# Mutating a nanobody against a PadR-family regulator

The target was the Transcription regulator PadR N-terminal domain-containing protein from Bacillota.

Target sequence: MGGKSRGPLTEPMFYVLMAFLHGEMCGIDVAAFVEKKTRGRVKLGPGTLYTLLNKFQDEALIEEIDVEGRKRTYRLTAKGREAYEEELERLRACLRDAEEEEVL

Starting nanobody, numbered sequentially along the chain: QVQLQESGGGLVQAGGSLRLSCAASGSISKFYFLGWYRQAPGKLRELVAAIIKNIDNYYADSVKGRFTISRDNAKNTVYLQMNSLKAEDTAVYYCNAARVDDNELYEYWGQGTQVTVSS

The two are predicted to dock like this:
Amino acid sequence: MGGKSRGPLTEPMFYVLMAFLHGEMCGIDVAAFVEKKTRGRVKLGPGTLYTLLNKFQDEALIEEIDVEGRKRTYRLTAKGREAYEEELERLRACLRDAEEEEVL
Amino acid sequence: QVQLQESGGGLVQAGGSLRLSCAASGSISKFYFLGWYRQAPGKLRELVAAIIKNIDNYYADSVKGRFTISRDNAKNTVYLQMNSLKAEDTAVYYCNAARVDDNELYEYWGQGTQVTVSS
């Protein structure tokens, strides 16, 4: 897998999109999912989290579906799922290439 | 590369006021997150207030009604107005800003400014 139209996602971006595969989430739910999924390897502070959510909303990768007070709930769009799947394919290709170099 | 520099900290008596400033070396208009954190000795750093794109300003419960965050895009400066200060507000206050360009996340921190509230 060589070229891509979007370019690689950063690790936090990949996991945030992955969270939304499980359904609608607010920011707190996303942060909790990512920390649990990665067993603490990826931790999202408020600045990073809200910056990513705003970026993804501006790019139409997620969309806001509800606001209850300060709680904003989002879901993955078709474009967002596509972005996730593209990155997943890139990672699979990288892993496949690396495995071809292993001697053990 | 954006640099953040805090100022306005110092010693103040309980009930007093301070205004913290965070001067950025570049434009702040495209930042998705502009915030103030604080950290007291032996405690975890906590978000105190933030301006978040497309969302109402955030305030920690402990500072609601007393602190106000604002910004001046022409001066590339973020402010924290702190009123009715209490001893528990004593901490180092850090400015924080985050943005995304070309699929890259950029997050910047200031060096911090000490706020000490004497009772």
């Amino acid at each position: 897998m060589g070229g891509k139209s979007r370019g690689p996602l950063t690790e936090p971006m990949f996991y945030v999109l992955m969270a939304f595969l499980h359904g609608e989430m607010c920011g707190i739910d996303v942060a909790a999912f990512v920390e649990k999924k990665t067993r603490g390897r990826v931790k999202l502070g408020p600045g990073t989290l809200y910056t990513l959510l705003n970026k993804f909303q501006d790019e139409a990768l997620i969309e806001e579906i509800d606001v209850e007070g300060r709680k904003r709930t989002y879901r993955l769009t078709a474009k967002g799922r596509e972005a996730y799947e593209e990155e997943l394919e890139r990672l699979r290709a990288c892993l496949r290439d690396a495995e071809e170099e292993e001697v053990l | 590369q954006v640099q953040l520099q805090e100022s306005g900290g110092g010693l103040v008596q309980a009930g007093g006021s301070l205004r913290l400033s965070c001067a950025a070396s570049g434009s702040i208009s495209k930042f998705y997150f502009l915030g103030w954190y604080r950290q007291a000795p032996g405690k975890l750093r906590e978000l105190v207030a933030a301006i978040i794109k497309n969302i109402d300003n955030y305030y920690a419960d402990s500072v609601k009604g007393r602190f106000t965050i604002s910004r001046d895009n022409a001066k590339n400066t973020v402010y924290l107005q702190m009123n009715s200060l209490k001893a528990e507000d004593t901490a180092v206050y850090y400015c924080n800003a985050a943005r995304v360009d070309d699929n890259e996340l950029y997050e910047y921190w200031g060096q911090g400014t000490q706020v000490t509230v004497s009772s």

All structures and outcomes here were predicted by computer, and none was measured in an assay.

## CDR1 and CDR2 along the target's helix

Round 1 tried F33->L, and predicted binding was reduced. The nanobody's F33, in CDR1, had rested against target P46 and G47. Glycine leaves the helix backbone exposed, which probably suits a flat ring better than a branched leucine. The variant could not be placed reliably, and the starting nanobody remained the working design.

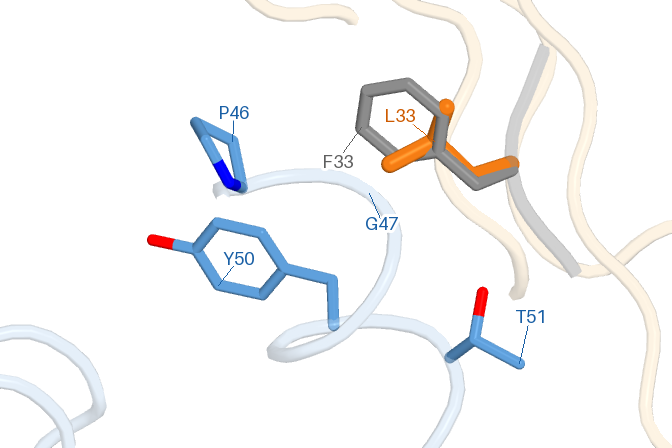
F33->L overlaid on the earlier pose near target P46, G47, Y50 and T51, with the old side chain gray, the new one orange and target residues blue. In every panel, a dashed line is a polar contact in that particular model; the description keeps to bonds found in a majority of the models.

In round 2, I55->D + D56->P + A98->N came out ahead in the prediction. CDR2 position 55 gave up its contact with target Y50 but formed a salt bridge to target R72, while its neighbor 56 made no lasting contact as either residue. In CDR3, N98 hydrogen-bonded to the backbone of target G47, which alanine had only grazed. The nanobody's K64 also no longer sat near the like-charged target R70. Any of these may have helped, and all three mutations entered the working design.

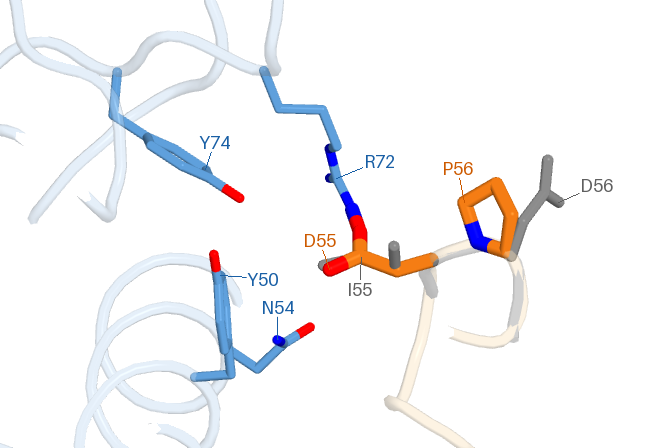
I55->D + D56->P with target Y50, N54, R72 and Y74.

Round 3 combined Y32->L + F33->W + N96->Y, and the modelled interface deteriorated. CDR1's Y32 had lain across target T51, N54 and K55 and hydrogen-bonded to D58, a bond leucine cannot make. The nanobody's N96 had no stable contact to lose. With the variant's pose uncertain, the cause could not be pinned down.

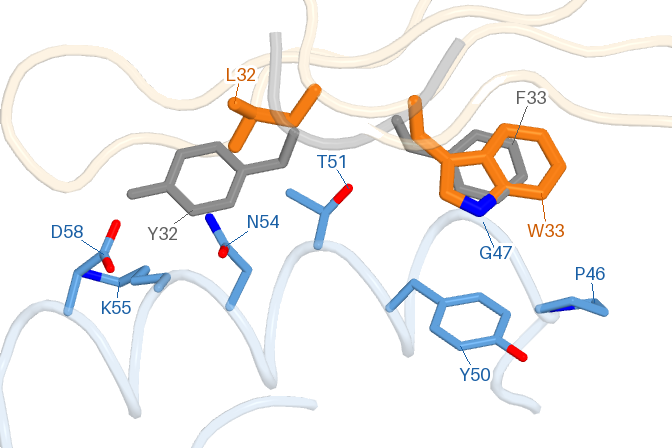
Y32->L + F33->W with target P46, G47, T51, N54, K55 and D58.

F33->E + N96->S, in round 4, was expected to reduce affinity sharply. No trustworthy complex emerged. A charge replacing the ring over target P46 and G47 was the likelier culprit, though this pair could not prove it.

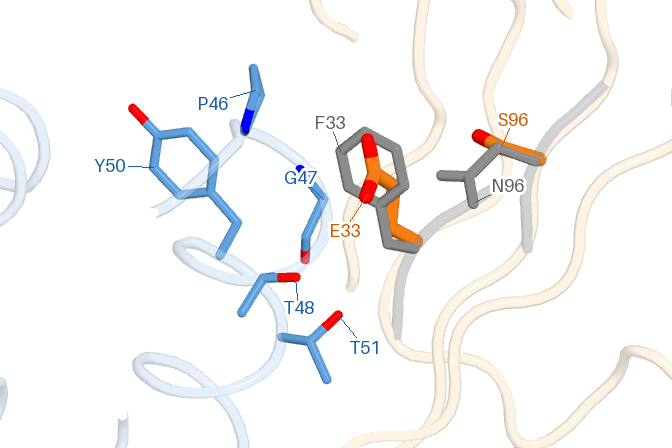
F33->E + N96->S overlaid on the earlier pose near target P46, G47 and Y50.

## CDR3 and CDR1 around target K55

With V100->A + L105->I in round 5, the modelled interface improved. Both positions lie in CDR3. The smaller A100 still touched target K55, while I105 left target T48, kept T51 and reached the hydrophobic M13 and L52. The hydrogen bond to target K55 passed from the nanobody's N103 to the backbone of its D102, suggesting that the loop had resettled. Both mutations were carried forward.

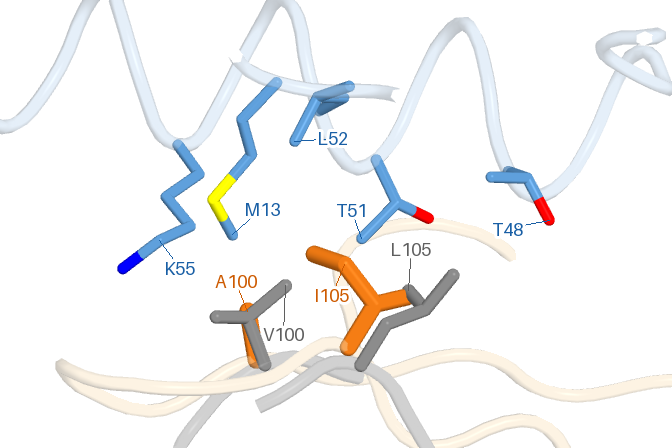
V100->A + L105->I with target M13, T48, T51, L52 and K55.

Round 6, Y32->N + N96->T, came out behind in the prediction. The short N32 reached only target T51, losing N54, K55 and D58, and position 96 still had no steady partner. Hydrogen bonds from the nanobody's K53 to target N54 and from its N98 to target G47 also disappeared. Polarity alone seemed a poor substitute for tyrosine's reach.

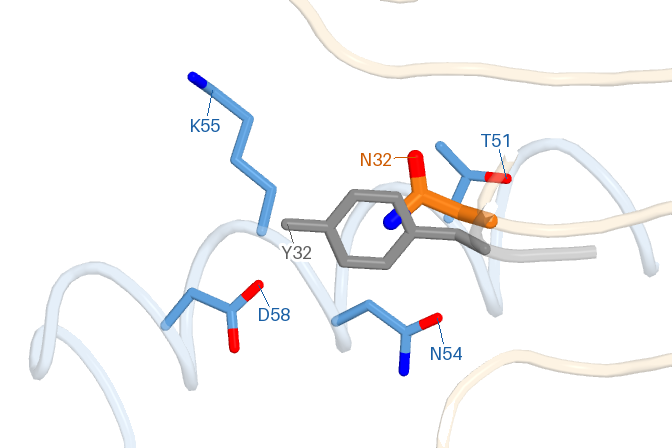
Y32->N with target T51, N54, K55 and D58.

Round 7 reversed an earlier mutation with I105->L, and predicted binding was improved. Leucine kept target M13 and L52 and exchanged T51 for P12, settling into a more hydrophobic patch. The nanobody's N103 gained a hydrogen bond to the backbone of target G7, although its N98 lost the one to G47. This became the working design. It differed from the round 2 design only by V100->A, so the alanine was beneficial in its own right.

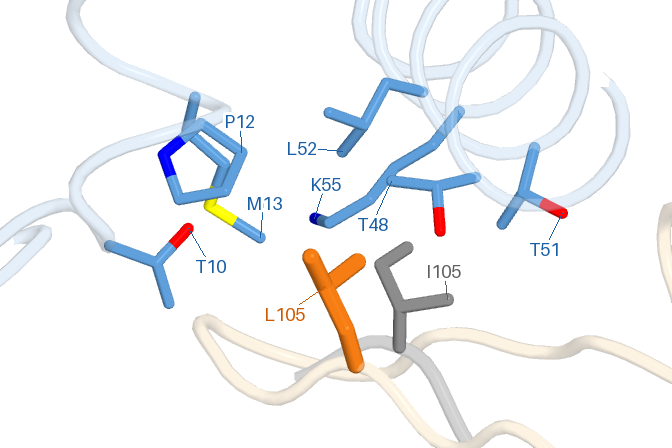
I105->L with target P12, M13, T51 and L52.

## CDR2 beside target R72

In round 8, K53->T + D55->Y was expected to enhance affinity greatly. The nanobody lost its salt bridges to target D58 and R72. In exchange, T53 nestled against target N54 and kept the backbone hydrogen bond there, while Y55 lay against target Y50 and R72 and hydrogen-bonded to Y74. The nanobody's Y32 also closed in on target D58. A close fit apparently outweighed exposed charge pairs, though the credit could not be divided. Both mutations joined the working design.

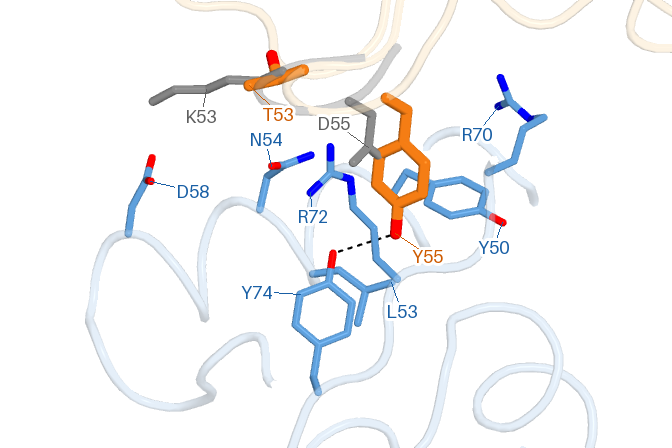
K53->T + D55->Y with target Y50, N54, D58, R72 and Y74.

Round 9 tested Y55->R, which reduced predicted binding. Arginine still touched target Y50 and R72, but it lost the hydrogen bond to Y74 and placed a positive charge beside R72. Both changes plausibly counted against it.

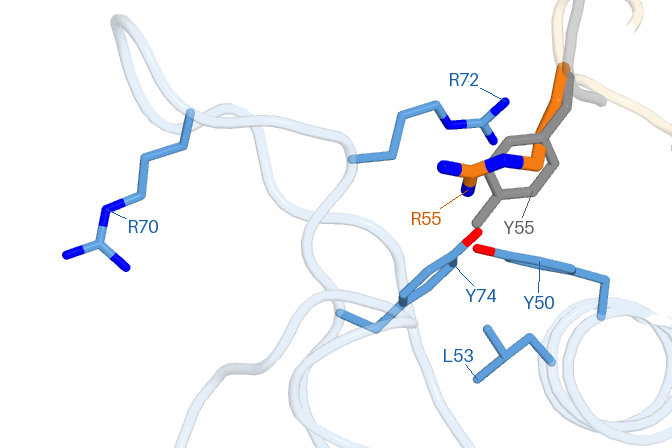
Y55->R with target Y50, R72 and Y74.

## Positions facing target G47

The modelled interface deteriorated with N98->G in round 10. Asparagine had sat against target G47, whereas glycine merely brushed T51. A new hydrogen bond from the nanobody's E107 to target T48 did not compensate. Removing the side chain may have left a gap or loosened CDR3.

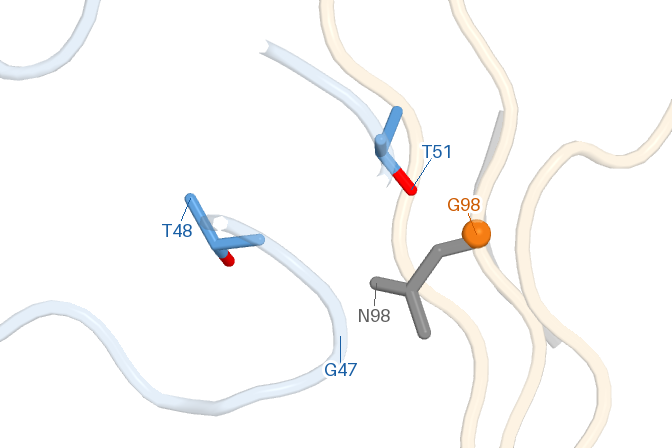
N98->G with target G47, T48 and T51.

Round 11 took F33->E alone, and it came out far behind in the prediction. Again the pose was unreliable, this time with no second mutation to share the blame. Target P46 and G47 offer no positive charge, so burying a carboxylate there would probably be costly.

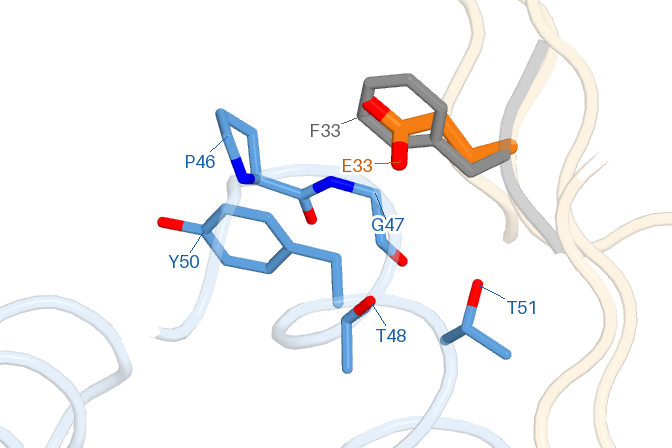
F33->E overlaid on the earlier pose near target P46, G47 and Y50.

For F33->W + Y55->E + N98->V in round 12, predicted binding was greatly reduced. W33 kept target P46 and G47 and added Y50, while V98 touched G47 and T51. E55 formed a salt bridge to target R72 but lost Y50 and Y74, and the nanobody's Y32 fitted less closely against target D58. Losing Y55 was a plausible cause, but none of the three was isolated.

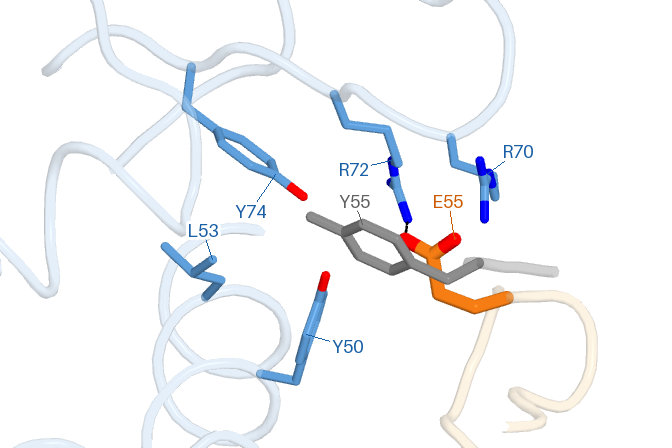
Y55->E with target Y50, R72 and Y74.

Round 13, Y32->W + F33->R + R99->W, was expected to weaken affinity severely. It removed the hydroxyl that bonded to target D58, put a charge over P46 and G47, and added bulk where the nanobody's R99 had skimmed target T51. The complex was too uncertain to show which mattered.

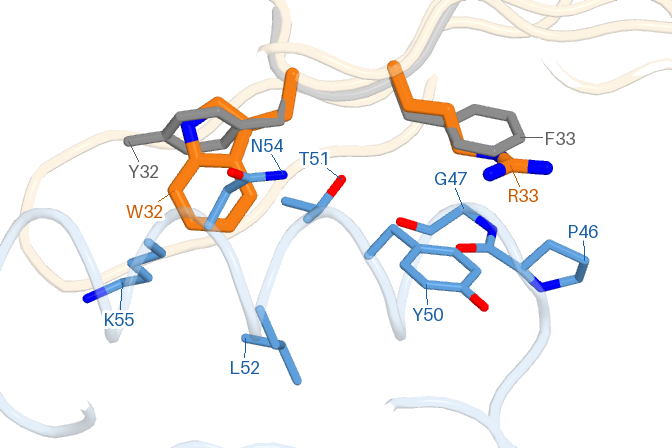
Y32->W + F33->R overlaid on the earlier pose near target P46, G47, T51 and K55.

## CDR2 and its neighboring loops

N54->K + Y55->N + P56->D came out behind in round 14's prediction. The nanobody's K54 traded a hydrogen bond to target N54 for a salt bridge to D58, keeping its backbone bond to R72. N55 lost target Y50 and Y74 and scarcely reached R72. P56 had by now been touching target R70 and hydrogen-bonding to it through the backbone, and D56 did neither. The new charge pair apparently could not offset these losses.

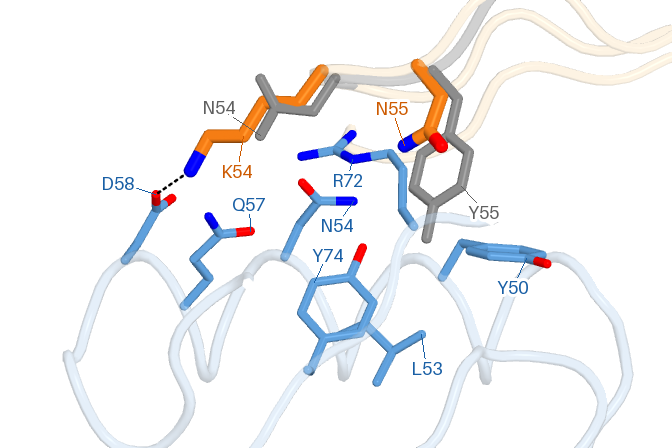
N54->K + Y55->N with target Y50, N54, D58, R72 and Y74.

Round 15 introduced I52->P + Y58->P + N98->S, and the modelled interface deteriorated badly. P52 retained target Y50, P58 lost a faint contact with target R70, and S98 shifted from target G47 to T51. The nanobody's F33 and framework L47 both left target P46, though F33 gained Y50 and framework Y37 picked up P46 and G47. The prolines may have distorted the strands flanking CDR2.

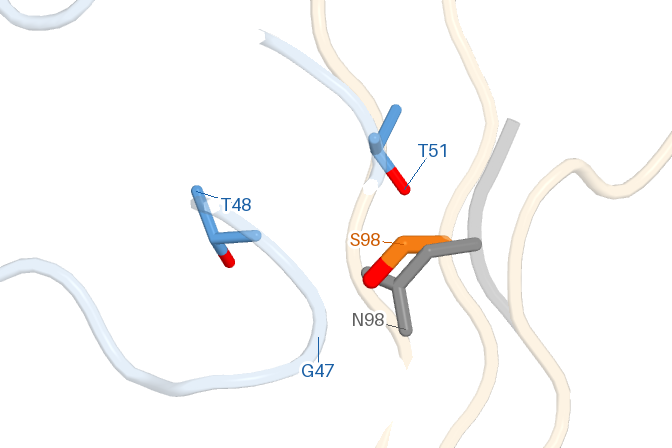
N98->S with target G47, T48 and T51.

In round 16, Y32->D + Y55->W + L105->I cut predicted binding substantially. D32 held only target T51, W55 kept target Y50 and R72 without bonding to Y74, and I105 swapped target P12 for T51. Contacts from the nanobody's T53 and N54 to target N54, and from its N103 to target P8, were lost too. All three loops had given something up, so the blame was probably shared.

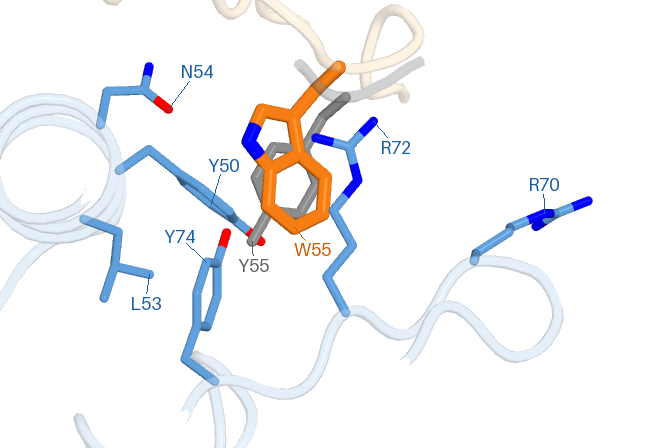
Y55->W with target Y50, R72 and Y74.

## The edges at target D58 and M13

Round 17 paired Y32->F + P56->E, which was expected to reduce affinity. Phenylalanine still covered target T51, N54 and K55 but, lacking a hydroxyl, lost D58. E56 barely reached target R70 despite their opposite charges, and proline's backbone hydrogen bond was gone. Either loss could explain the result.

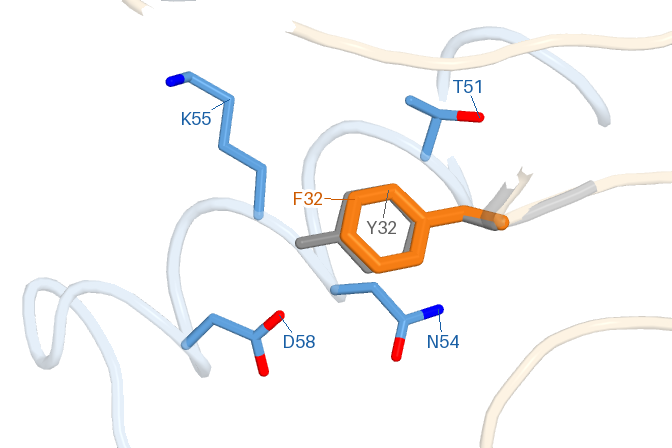
Y32->F with target T51, N54, K55 and D58.

N98->D + L105->F, in round 18, fell far behind in the prediction. No dependable pose was found. A charge beside target G47 or an oversized ring against P12, M13 and L52 might have been responsible.

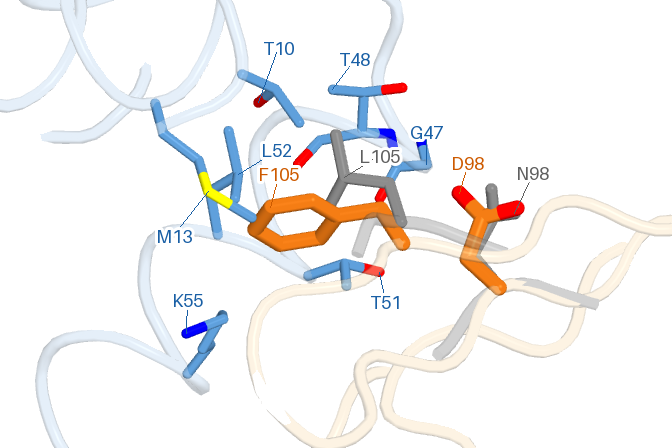
N98->D + L105->F overlaid on the earlier pose near target M13, G47, T51 and L52.

## The whole interface

The best design was the one from round 8, carrying K53->T + I55->Y + D56->P + A98->N + V100->A. Its interface was modelled with confidence, and its predicted binding was far better than the starting nanobody's.

Final sequence: QVQLQESGGGLVQAGGSLRLSCAASGSISKFYFLGWYRQAPGKLRELVAAIITNYPNYYADSVKGRFTISRDNAKNTVYLQMNSLKAEDTAVYYCNANRADDNELYEYWGQGTQVTVSS

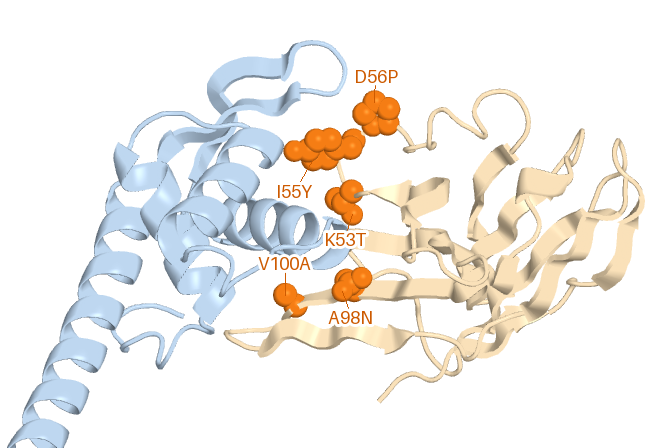
The final complex, with the target pale blue, the nanobody pale orange and side chains that differ from the start as orange spheres.

The predictions favored aromatic residues at three nanobody positions: F33 over target P46 and G47, Y32 along the helix with its hydroxyl on target D58, and Y55 against target Y50 and R72 with a hydrogen bond to Y74. The evidence for Y32 came only from combined mutations, as did that for T53 beside target N54 and P56 beside target R70.

In CDR3, they favored a neutral asparagine over glycine at 98, a small alanine at 100 beside target K55, and leucine over isoleucine at 105, against target P12, M13 and L52.

They argued against a charge at nanobody position 33, a positive residue facing target R72, shortening Y32, and probably prolines at nanobody positions 52 and 58. Above all, they favored close-fitting side chains with well-placed hydrogen bonds over salt bridges gained at the expense of that fit.